The site on this bacterial GNAT family protein posed a mixed chemical problem. A binder had to cover a helical face bearing both positive and negative charges while also fitting against proline-rich, largely nonpolar loops. Nothing was tested in the laboratory; every structure and every effect on binding was a computational prediction.

Target sequence: MQRPVPISLTGRSIRLDPLQQGDVPALADTVRDGRLWENPYAMTPPPEAMESFVARRLQAVADGSWVAFTVRRLADDKVVGLTNYLTIEPENRRAHIGGTWYAASAQGTVVNPEAKWLLLRHAFDDLDLLGVELRAHVLNTRSRAAIEKLGAKLDGILRQNLILPSGAVRDTAVYSILAAEWPGIRAGLEARLDRDDAHPSV

Starting nanobody sequence: EVQLVESGGGLVQPGGSLRLSCAASDYLDRIDAVGWYRQAPGKGREFVAAIDSRGYTFYADSVKGRFTISRDNSKNTVYLQMNSLRAEDTAVYYCAAEFYDEIYLIYWGQGTQVTVSS

The predicted pose of the binder on its target:
């Protein structure tokens, strides 16, 4: 398995570009659209912490533990989100997709389905992975619904697997998509994207 | 719930030095990053410096070469050594503890005043 390198992934409506320090102003504006840092289930910094957040994320990319992307909407050339491969395990041919957030105005549009299509296509068709994981807090019903809509299957609930800095104990839902499932999931995603292209959401 | 206690602020002449301390109620190795932010009157809070759990340091351009962030795990304390202070460094300085494992959380101290004036 090749070690992944940061490359751009271009879709019809969006492009995923490798994260750069110069993206800080755009990402700070992105999180203001819906005050995303107030979401207790997301890895979203407030605008004043974005410079530090991006610098630390780029260090993790340099260390080889992450591949980070901005999500750019092509229609208006705006950064509308961030998404990542969190961990790539070459020996097990697996990766995790996560750390994902979008401006409120981009939520419920083609942006997320197309971003997942780009990431899954790259994972299975280019990197030849056996599986891709997606995780969510058990109580994050919005994220879980989006993961299930992709066709990911629940592997299980990790019971009380984290103690958060607040002291709260959480359960984690773990989902996966397997290489054998990707052709059917790809067809479903492409059909979904084709319908959205014909009737674009505002 | 991480509690942070800042100390070391004060009045200093231009060109002078101060060392700020931020004592954390949790082990520093469990905090993904500890940073300093500052807020001047009438301005938003801005990033100054951070040190992560692996020891990497990050600085805003405006303070590079003048400020040094460090940590002492045995005291659960992060320090900001501020040298060559300028009037524009006058602000309330906030310590922040950041966690970004599966969610993003930031805990703020109450702040310490730094005033640079002749």
């Amino acid at each position: 398995m090749q070690r992944p390198v940061p490359i751009s992934l271009t879709g019809r409506s969006i492009r995923l570009d490798p994260l750069q320090q110069g993206d800080v102003p755009a990402l700070a504006d992105t999180v203001r659209d819906g005050r995303l840092w107030e979401n207790p289930y997301a890895m979203t910094p407030p605008p004043e912490a974005m410079e530090s957040f991006v610098a630390r994320r780029l260090q993790a990319v340099a260390d080889g533990s992450w591949v980070a992307f901005t999500v750019r909407r092509l229609a208006d050339d705006k950064v509308v989100g961030l998404t990542n491969y969190l961990t790539i395990e070459p020996e097990n041919r697996r990766a995790h997709i996560g750390g994902t957030w979008y401006a409120a105005s981009a939520q419920g549009t083609v942006v997320n389905p197309e971003a997942k299509w780009l990431l899954l296509r790259h994972a299975f068709d280019d990197l030849d992975l056996l599986g891709v994981e997606l995780r969510a807090h058990v109580l994050n019903t919005r994220s879980r619904a989006a993961i299930e809509k992709l066709g990911a299957k629940l592997d299980g609930i990790l019971r009380q697997n984290l103690i958060l800095p607040s002291g709260a104990v959480r359960d984690t839902a773990v989902y996966s998509i397997l290489a054998a499932e990707w052709p059917g999931i790809r067809a479903g995603l492409e059909a979904r994207l084709d319908r959205d292209d014909a009737h674009p959401s505002v | 719930e991480v509690q942070l206690v800042e100390s070391g602020g004060g009045l200093v002449q231009p060109g002078g030095s101060l060392r700020l301390s931020c004592a954390a109620s949790d082990y520093l190795d469990r905090i993904d990053a500890v940073g300093w932010y500052r807020q001047a009157p009438g301005k938003g809070r801005e990033f100054v410096a951070a040190i992560d759990s692996r020891g990497y340091t990050f600085y805003a351009d405006s303070v590079k070469g003048r400020f040094t962030i460090s940590r002492d795990n045995s005291k659960n304390t992060v320090y900001l050594q501020m040298n060559s202070l300028r009037a524009e460094d006058t602000a309330v300085y906030y310590c922040a503890a950041e966690f970004y494992d599966e969610i993003y959380l930031i805990y703020w101290g109450q702040g310490t005043q730094v005033t640079v004036s002749s």

Residues were numbered sequentially along each chain, without an antibody numbering scheme. All substitutions were in the nanobody, whose CDR2 loop lay against the helical face while CDR3 reached from that face to the target's loops. Each variant was built from the current lead, initially the starting design, and compared with it.

The first variant combined D52Y in CDR2 with Y100F in CDR3. Asp52 had no steady target contact, while Tyr100 lay against target Arg56 and hydrogen-bonded to it. The variant was a far poorer predicted binder and was discarded. It yielded no reliable pose, so the lost hydroxyl at 100 could not be separated from the added bulk at 52.

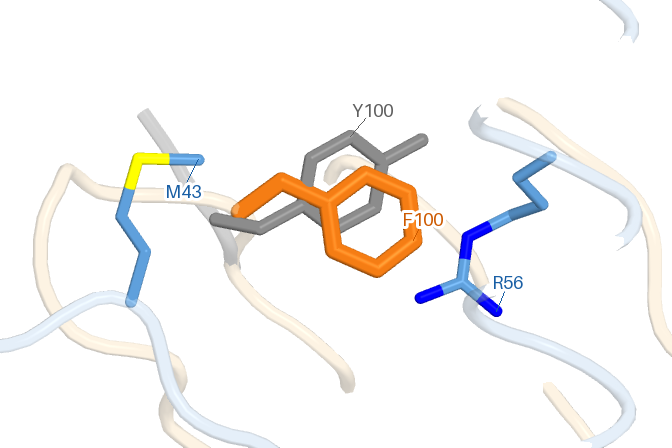
Y100F overlaid on the earlier pose near target Met43 and Arg56, with the old side chain gray, the new one orange and target residues blue. Throughout, dashed lines are the polar contacts of just the one model drawn; a bond that most other predictions lack is treated as absent in the text.

Y107F removed the hydroxyl from a CDR3 tyrosine that rested on target Pro165 and hydrogen-bonded to the backbone of Ser166. This was predicted to impair binding and was not kept. The complex could not be modelled confidently, but the lone substitution suggested that the hydroxyl helped secure the starting design to this loop.

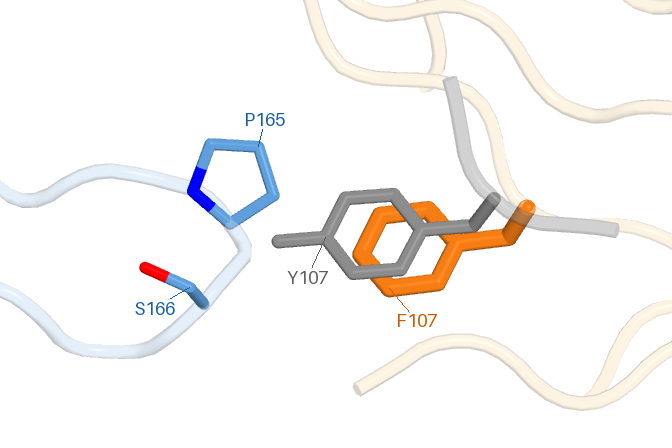
Y107F beside target Pro165 and Ser166.

S53R in CDR2 was paired with E102D in CDR3. Ser53 had no lasting contact, whereas Glu102 touched target Leu162 and formed a salt bridge with Arg170. Predicted binding was weaker, and the starting design stayed. With the pose uncertain, neither the shorter acid nor the added arginine could be singled out.

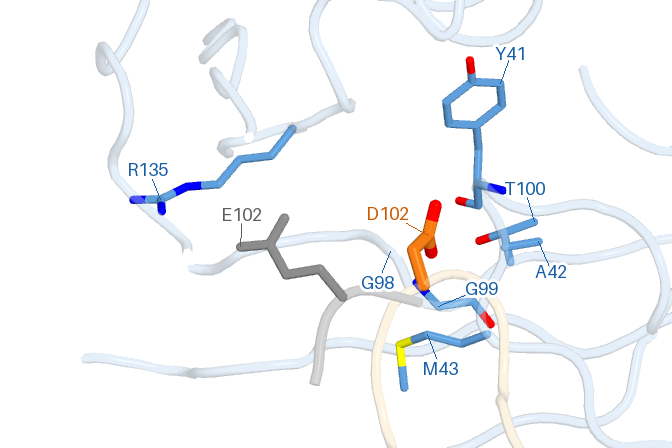
E102D overlaid on the earlier pose near target Tyr41, Ala42, Met43 and Arg135.

I103L and L105W altered two nonpolar CDR3 residues. Ile103 had contacted target Tyr41 and Leu164, and Leu105 had met Pro165. The pair was predicted to bind worse and was dropped. No dependable pose emerged; altered branching or the large indole may have fitted the loops poorly.

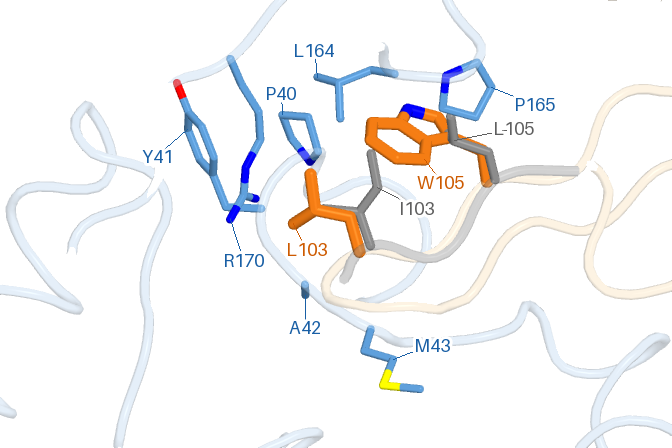
I103L and L105W near target Tyr41, Leu164 and Pro165.

Y100T replaced the tyrosine that stacked against and hydrogen-bonded to target Arg56. This variant was a much better predicted binder and became the current lead. Thr100 only grazed target Met43, Phe53 and Arg56. A gain with less contact suggested that the aromatic ring had crowded this spot, at a cost greater than its hydrogen bond repaid.

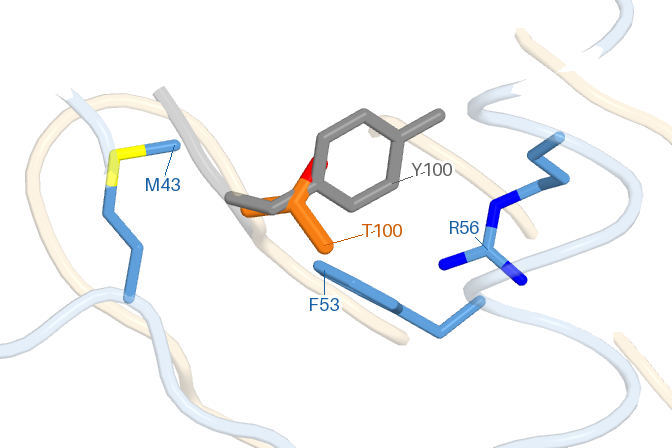
Y100T beside target Met43, Phe53 and Arg56.

E102D was next combined with L105E. Glu102 had reached target Leu162 and Arg170, and Leu105 had rested on Pro165. The substitutions were predicted to impair binding and were not retained. Asp102 kept the Leu162 contact but lost the salt bridge, and Glu105 remained against Pro165, although binder Glu98 gained a hydrogen bond to target Ser52. Placing a charge against the nonpolar proline ring was one plausible cost.

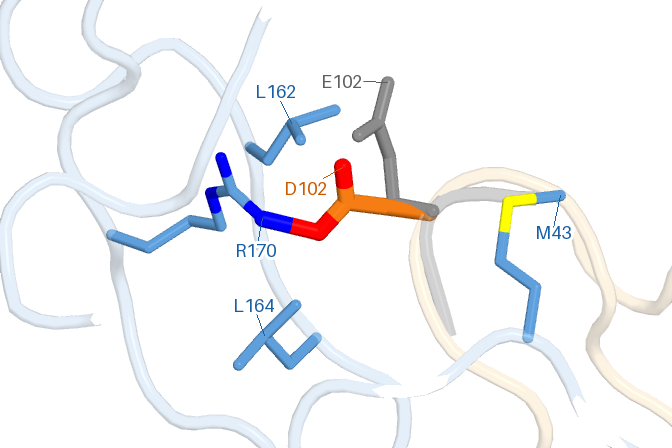
E102D near target Met43, Leu162, Leu164 and Arg170.

D101I and I103V changed a CDR3 aspartate without a steady partner and the isoleucine touching target Tyr41 and Leu164. Predicted binding was stronger, and both were carried forward. Ile101 likewise had no steady contact, Val103 retained only Tyr41, and the binder's framework Arg45 now met target Glu48. These contacts did not clearly explain the gain or assign it to either substitution.

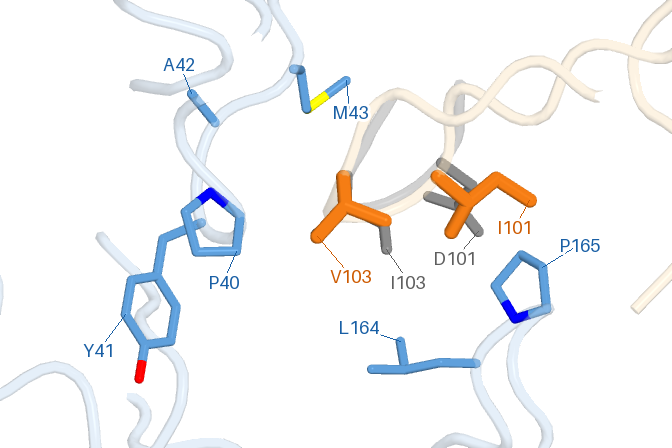
I103V and D101I near target Tyr41, Leu164 and Pro165.

R54Y in CDR2 accompanied Y104F in CDR3. Arg54 had formed a salt bridge with target Asp63. Tyr104 had nestled among target Met43, Thr44, Pro45, Pro46 and Phe53, with a backbone hydrogen bond to Ala42. The result was a poorer predicted binder, leaving the current lead unchanged. Phe104 preserved those contacts and added Ala49, but Tyr54 found no steady partner, and binder Arg45 lost a salt bridge with target Glu48. The missing charge pairs offered the likelier explanation.

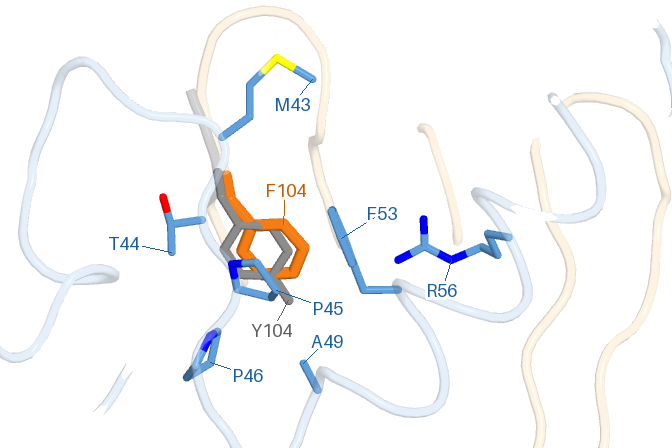
Y104F among target Met43, Thr44, Pro45, Pro46, Ala49 and Phe53.

Y56R and F58I replaced two CDR2 aromatics. Tyr56 had lain against target Gln59 and hydrogen-bonded to Asp63, while Phe58 covered target Ala55, Arg56 and Gln59. The variant was predicted to bind worse and was set aside. The new arginine kept Gln59 and formed a salt bridge with Asp63, but Ile58 reached only Ala55, and binder Arg45 left target Glu48. The new charge pair apparently could not replace broad aromatic coverage of the helix.

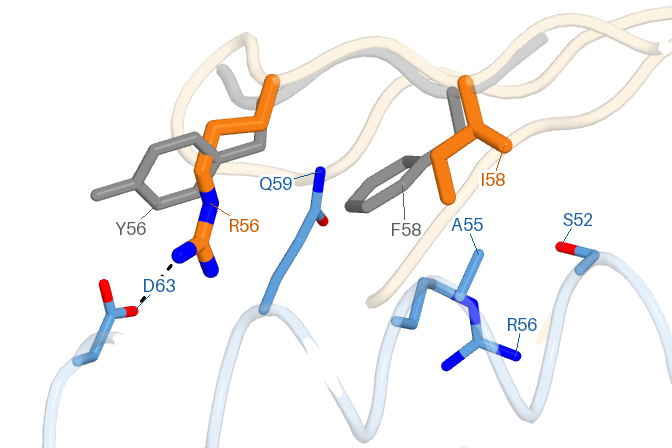
F58I and Y56R near target Ala55, Arg56, Gln59 and Asp63.

T100Y restored tyrosine where threonine had lightly touched target Met43, Phe53 and Arg56. The reversal was predicted to impair binding, so threonine stayed. Tyr100 regained its packing and hydrogen bond with target Arg56, but binder Arg45 lost Glu48. The ring may therefore have shifted how the whole nanobody sat.

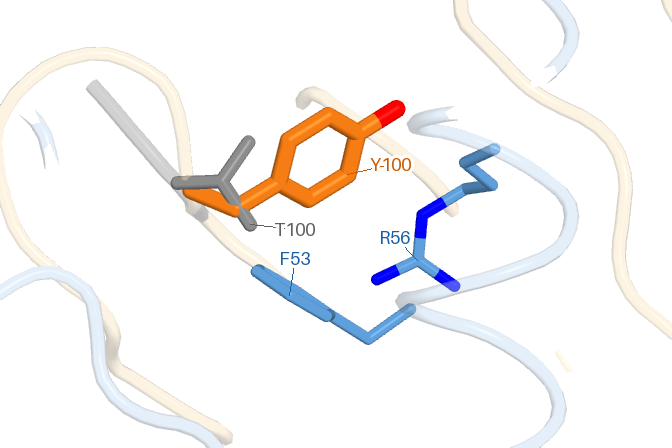
T100Y beside target Phe53 and Arg56.

E98Y and E102W exchanged two CDR3 acids for aromatics. Glu98 had formed a salt bridge with target Arg56, and Glu102 with Arg170 while also touching Leu162. Predicted binding was far weaker, and neither was kept. No trustworthy pose was obtained; lost charge pairing, added bulk or both could have been responsible.

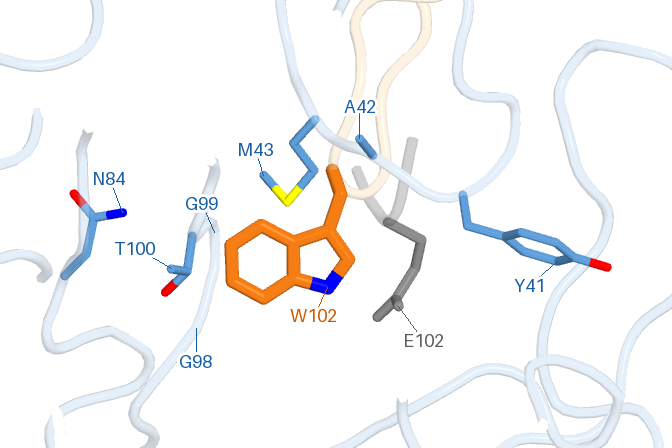
E102W overlaid on the earlier pose near target Tyr41, Ala42 and Met43.

T100Y was then paired with L105E, replacing the threonine that brushed target Met43, Phe53 and Arg56 and the leucine on Pro165. This much poorer predicted binder was discarded. Tyr100 again engaged target Arg56 and binder Arg45 again lost Glu48, while Glu105 and now Val103 touched Pro165. The decline exceeded that from T100Y alone, suggesting that a carboxylate suited the proline surface less well than leucine.

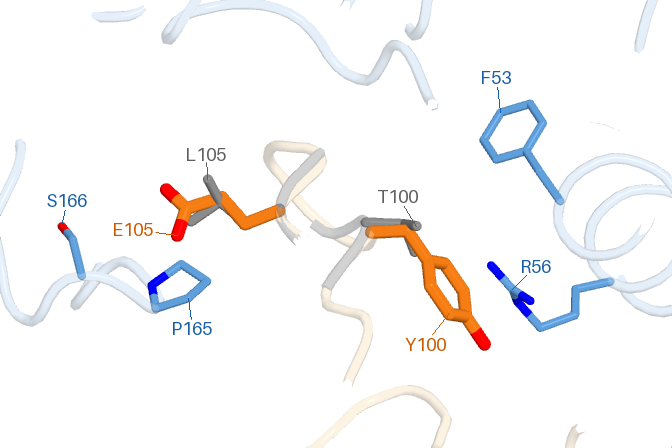
T100Y and L105E near target Phe53, Arg56, Pro165 and Ser166.

V103W enlarged the valine resting on target Tyr41. It was predicted to bind worse, and valine was retained. Trp103 spread across target Pro40, Tyr41, Ala42 and Leu164, and binder Tyr104 gained Ala49. The extra contact did not account for the decline, though the indole may have strained the fit between the loops.

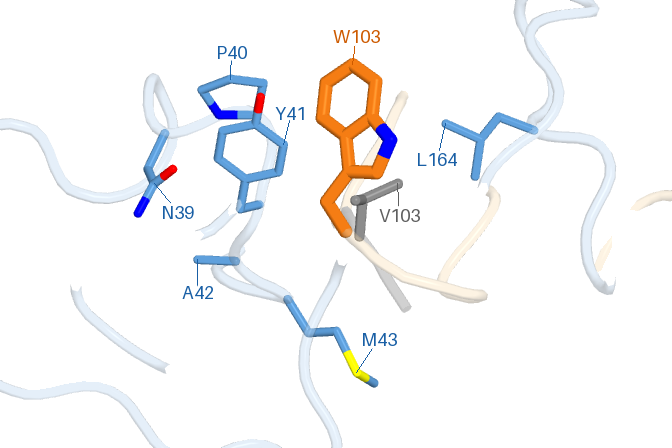
V103W near target Pro40, Tyr41, Ala42 and Leu164.

T100E and E102G together moved an acid along CDR3. Thr100 had barely met target Met43, Phe53 and Arg56, while Glu102 touched Leu162 and paired with Arg170. The combination was predicted to improve binding and became the current lead. Glu100 packed against target Met43 and Phe53 and formed salt bridges with Arg56 and Arg57. Gly102 only skimmed Tyr41, Met43 and Leu162, and Val103 gained Pro40. A slender acid plausibly suited the adjacent arginines, and glycine may have eased the loop, but their contributions were not separated.

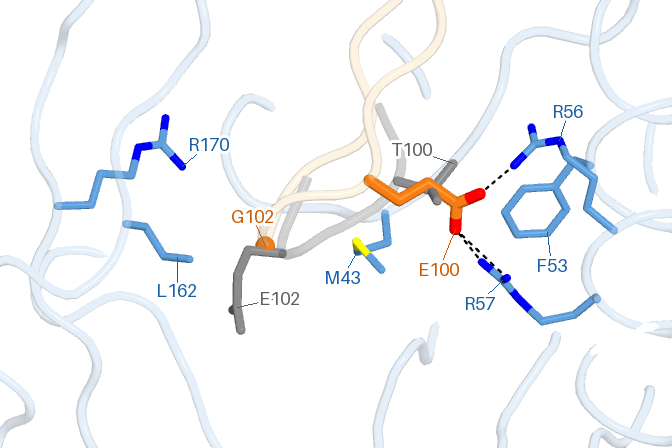
E102G and T100E near target Met43, Phe53, Arg56, Arg57, Leu162 and Arg170.

D52R and Y56F were made in CDR2, where Asp52 now lightly touched target Arg56, and Tyr56 contacted Gln59 and hydrogen-bonded to Asp63. The variant was predicted to bind much worse and was dropped. Its pose was unresolved, but charge repulsion near target Arg56 and removal of the hydrogen-bonding hydroxyl were both possible causes.

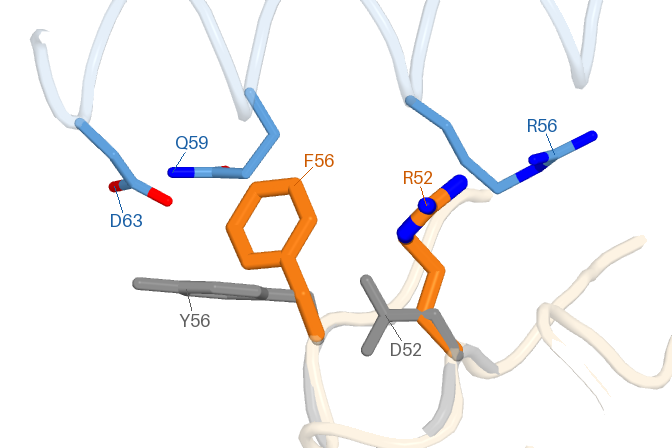
Y56F and D52R overlaid on the earlier pose near target Arg56, Gln59 and Asp63.

F99L and I101K changed CDR3 residues that, in the current lead, lay on target Pro165 and Leu162, respectively. Predicted binding was weaker, so both original residues stayed. Leu99 had no steady contact, and Lys101 moved to Pro165. Binder Glu1 lost its backbone hydrogen bond to Pro165 and Val103 lost Tyr41, although Tyr104 gained Ala49. A smaller side chain and a charged one probably covered this nonpolar patch less well.

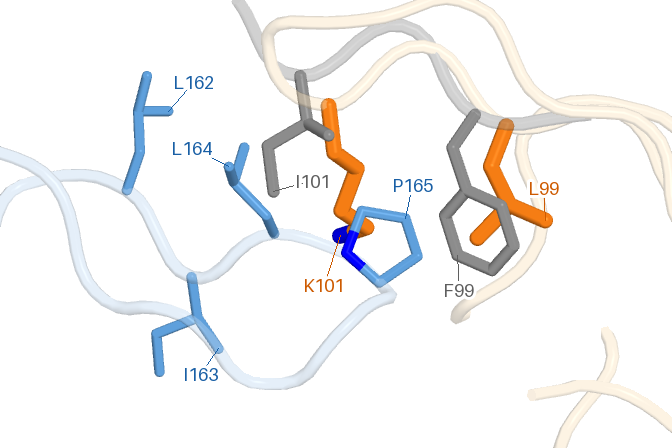
I101K and F99L near target Leu162, Ile163, Leu164 and Pro165.

Y56S and E100W replaced the tyrosine engaging target Gln59 and Asp63 and the glutamate engaging Met43, Phe53, Arg56 and Arg57. The pair was predicted to impair binding severely and was not kept. Ser56 had no steady contact, and Trp100 merely lay against target Arg56. Binder Ala33, Arg45 and Arg54 also lost target Arg56, Glu48 and Asp63, respectively. The grip on the helical face appeared to have loosened broadly, consistent with the other aromatics tried at position 100.

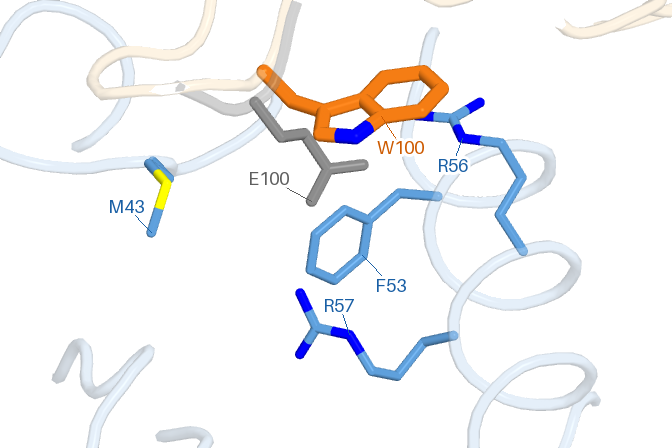
E100W near target Met43, Phe53, Arg56 and Arg57.

The best design overall differed from the start by Y100E, D101I, E102G and I103V. It was a far better predicted binder, with a confidently modelled interface.

Final nanobody sequence: EVQLVESGGGLVQPGGSLRLSCAASDYLDRIDAVGWYRQAPGKGREFVAAIDSRGYTFYADSVKGRFTISRDNSKNTVYLQMNSLRAEDTAVYYCAAEFEIGVYLIYWGQGTQVTVSS

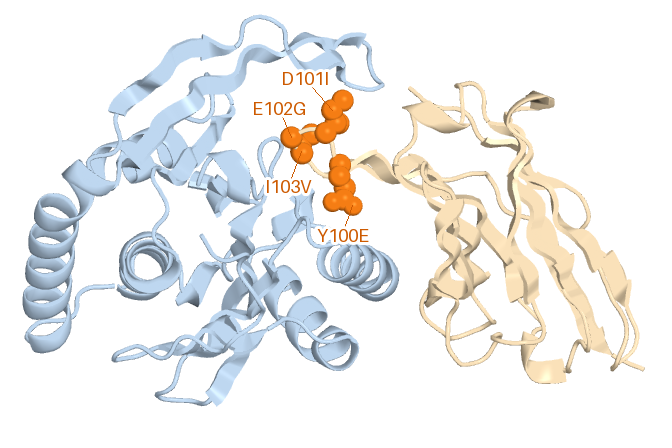
The final complex, with the target pale blue, the binder pale orange and side chains differing from the start as orange spheres.

On the helical face, the predictions favored complementary charge without crowding. Binder Glu98 and Glu100 met target Arg56, with Glu100 also reaching Arg57, while binder Arg54 and Arg45 paired with Asp63 and Glu48. Aromatic Tyr56 and Phe58 covered the helix around target Gln59. On the loops, the favored design had Tyr104 against target Met43 through Pro46, a compact Val103 on Pro40 and Tyr41, nonpolar Ile101 on Leu162, and Phe99, Leu105 and Tyr107 around Pro165. Glycine served at 102, so the salt bridge to target Arg170 was dispensable alongside Glu100.

The predictions most directly disfavored tyrosine at 100, tryptophan at 103, an acid at 105 and, in the starting design, removal of the Tyr107 hydroxyl. Evidence from paired substitutions also argued, less firmly, against bulk at 52 or 102 and against giving up the CDR2 arginine or aromatics.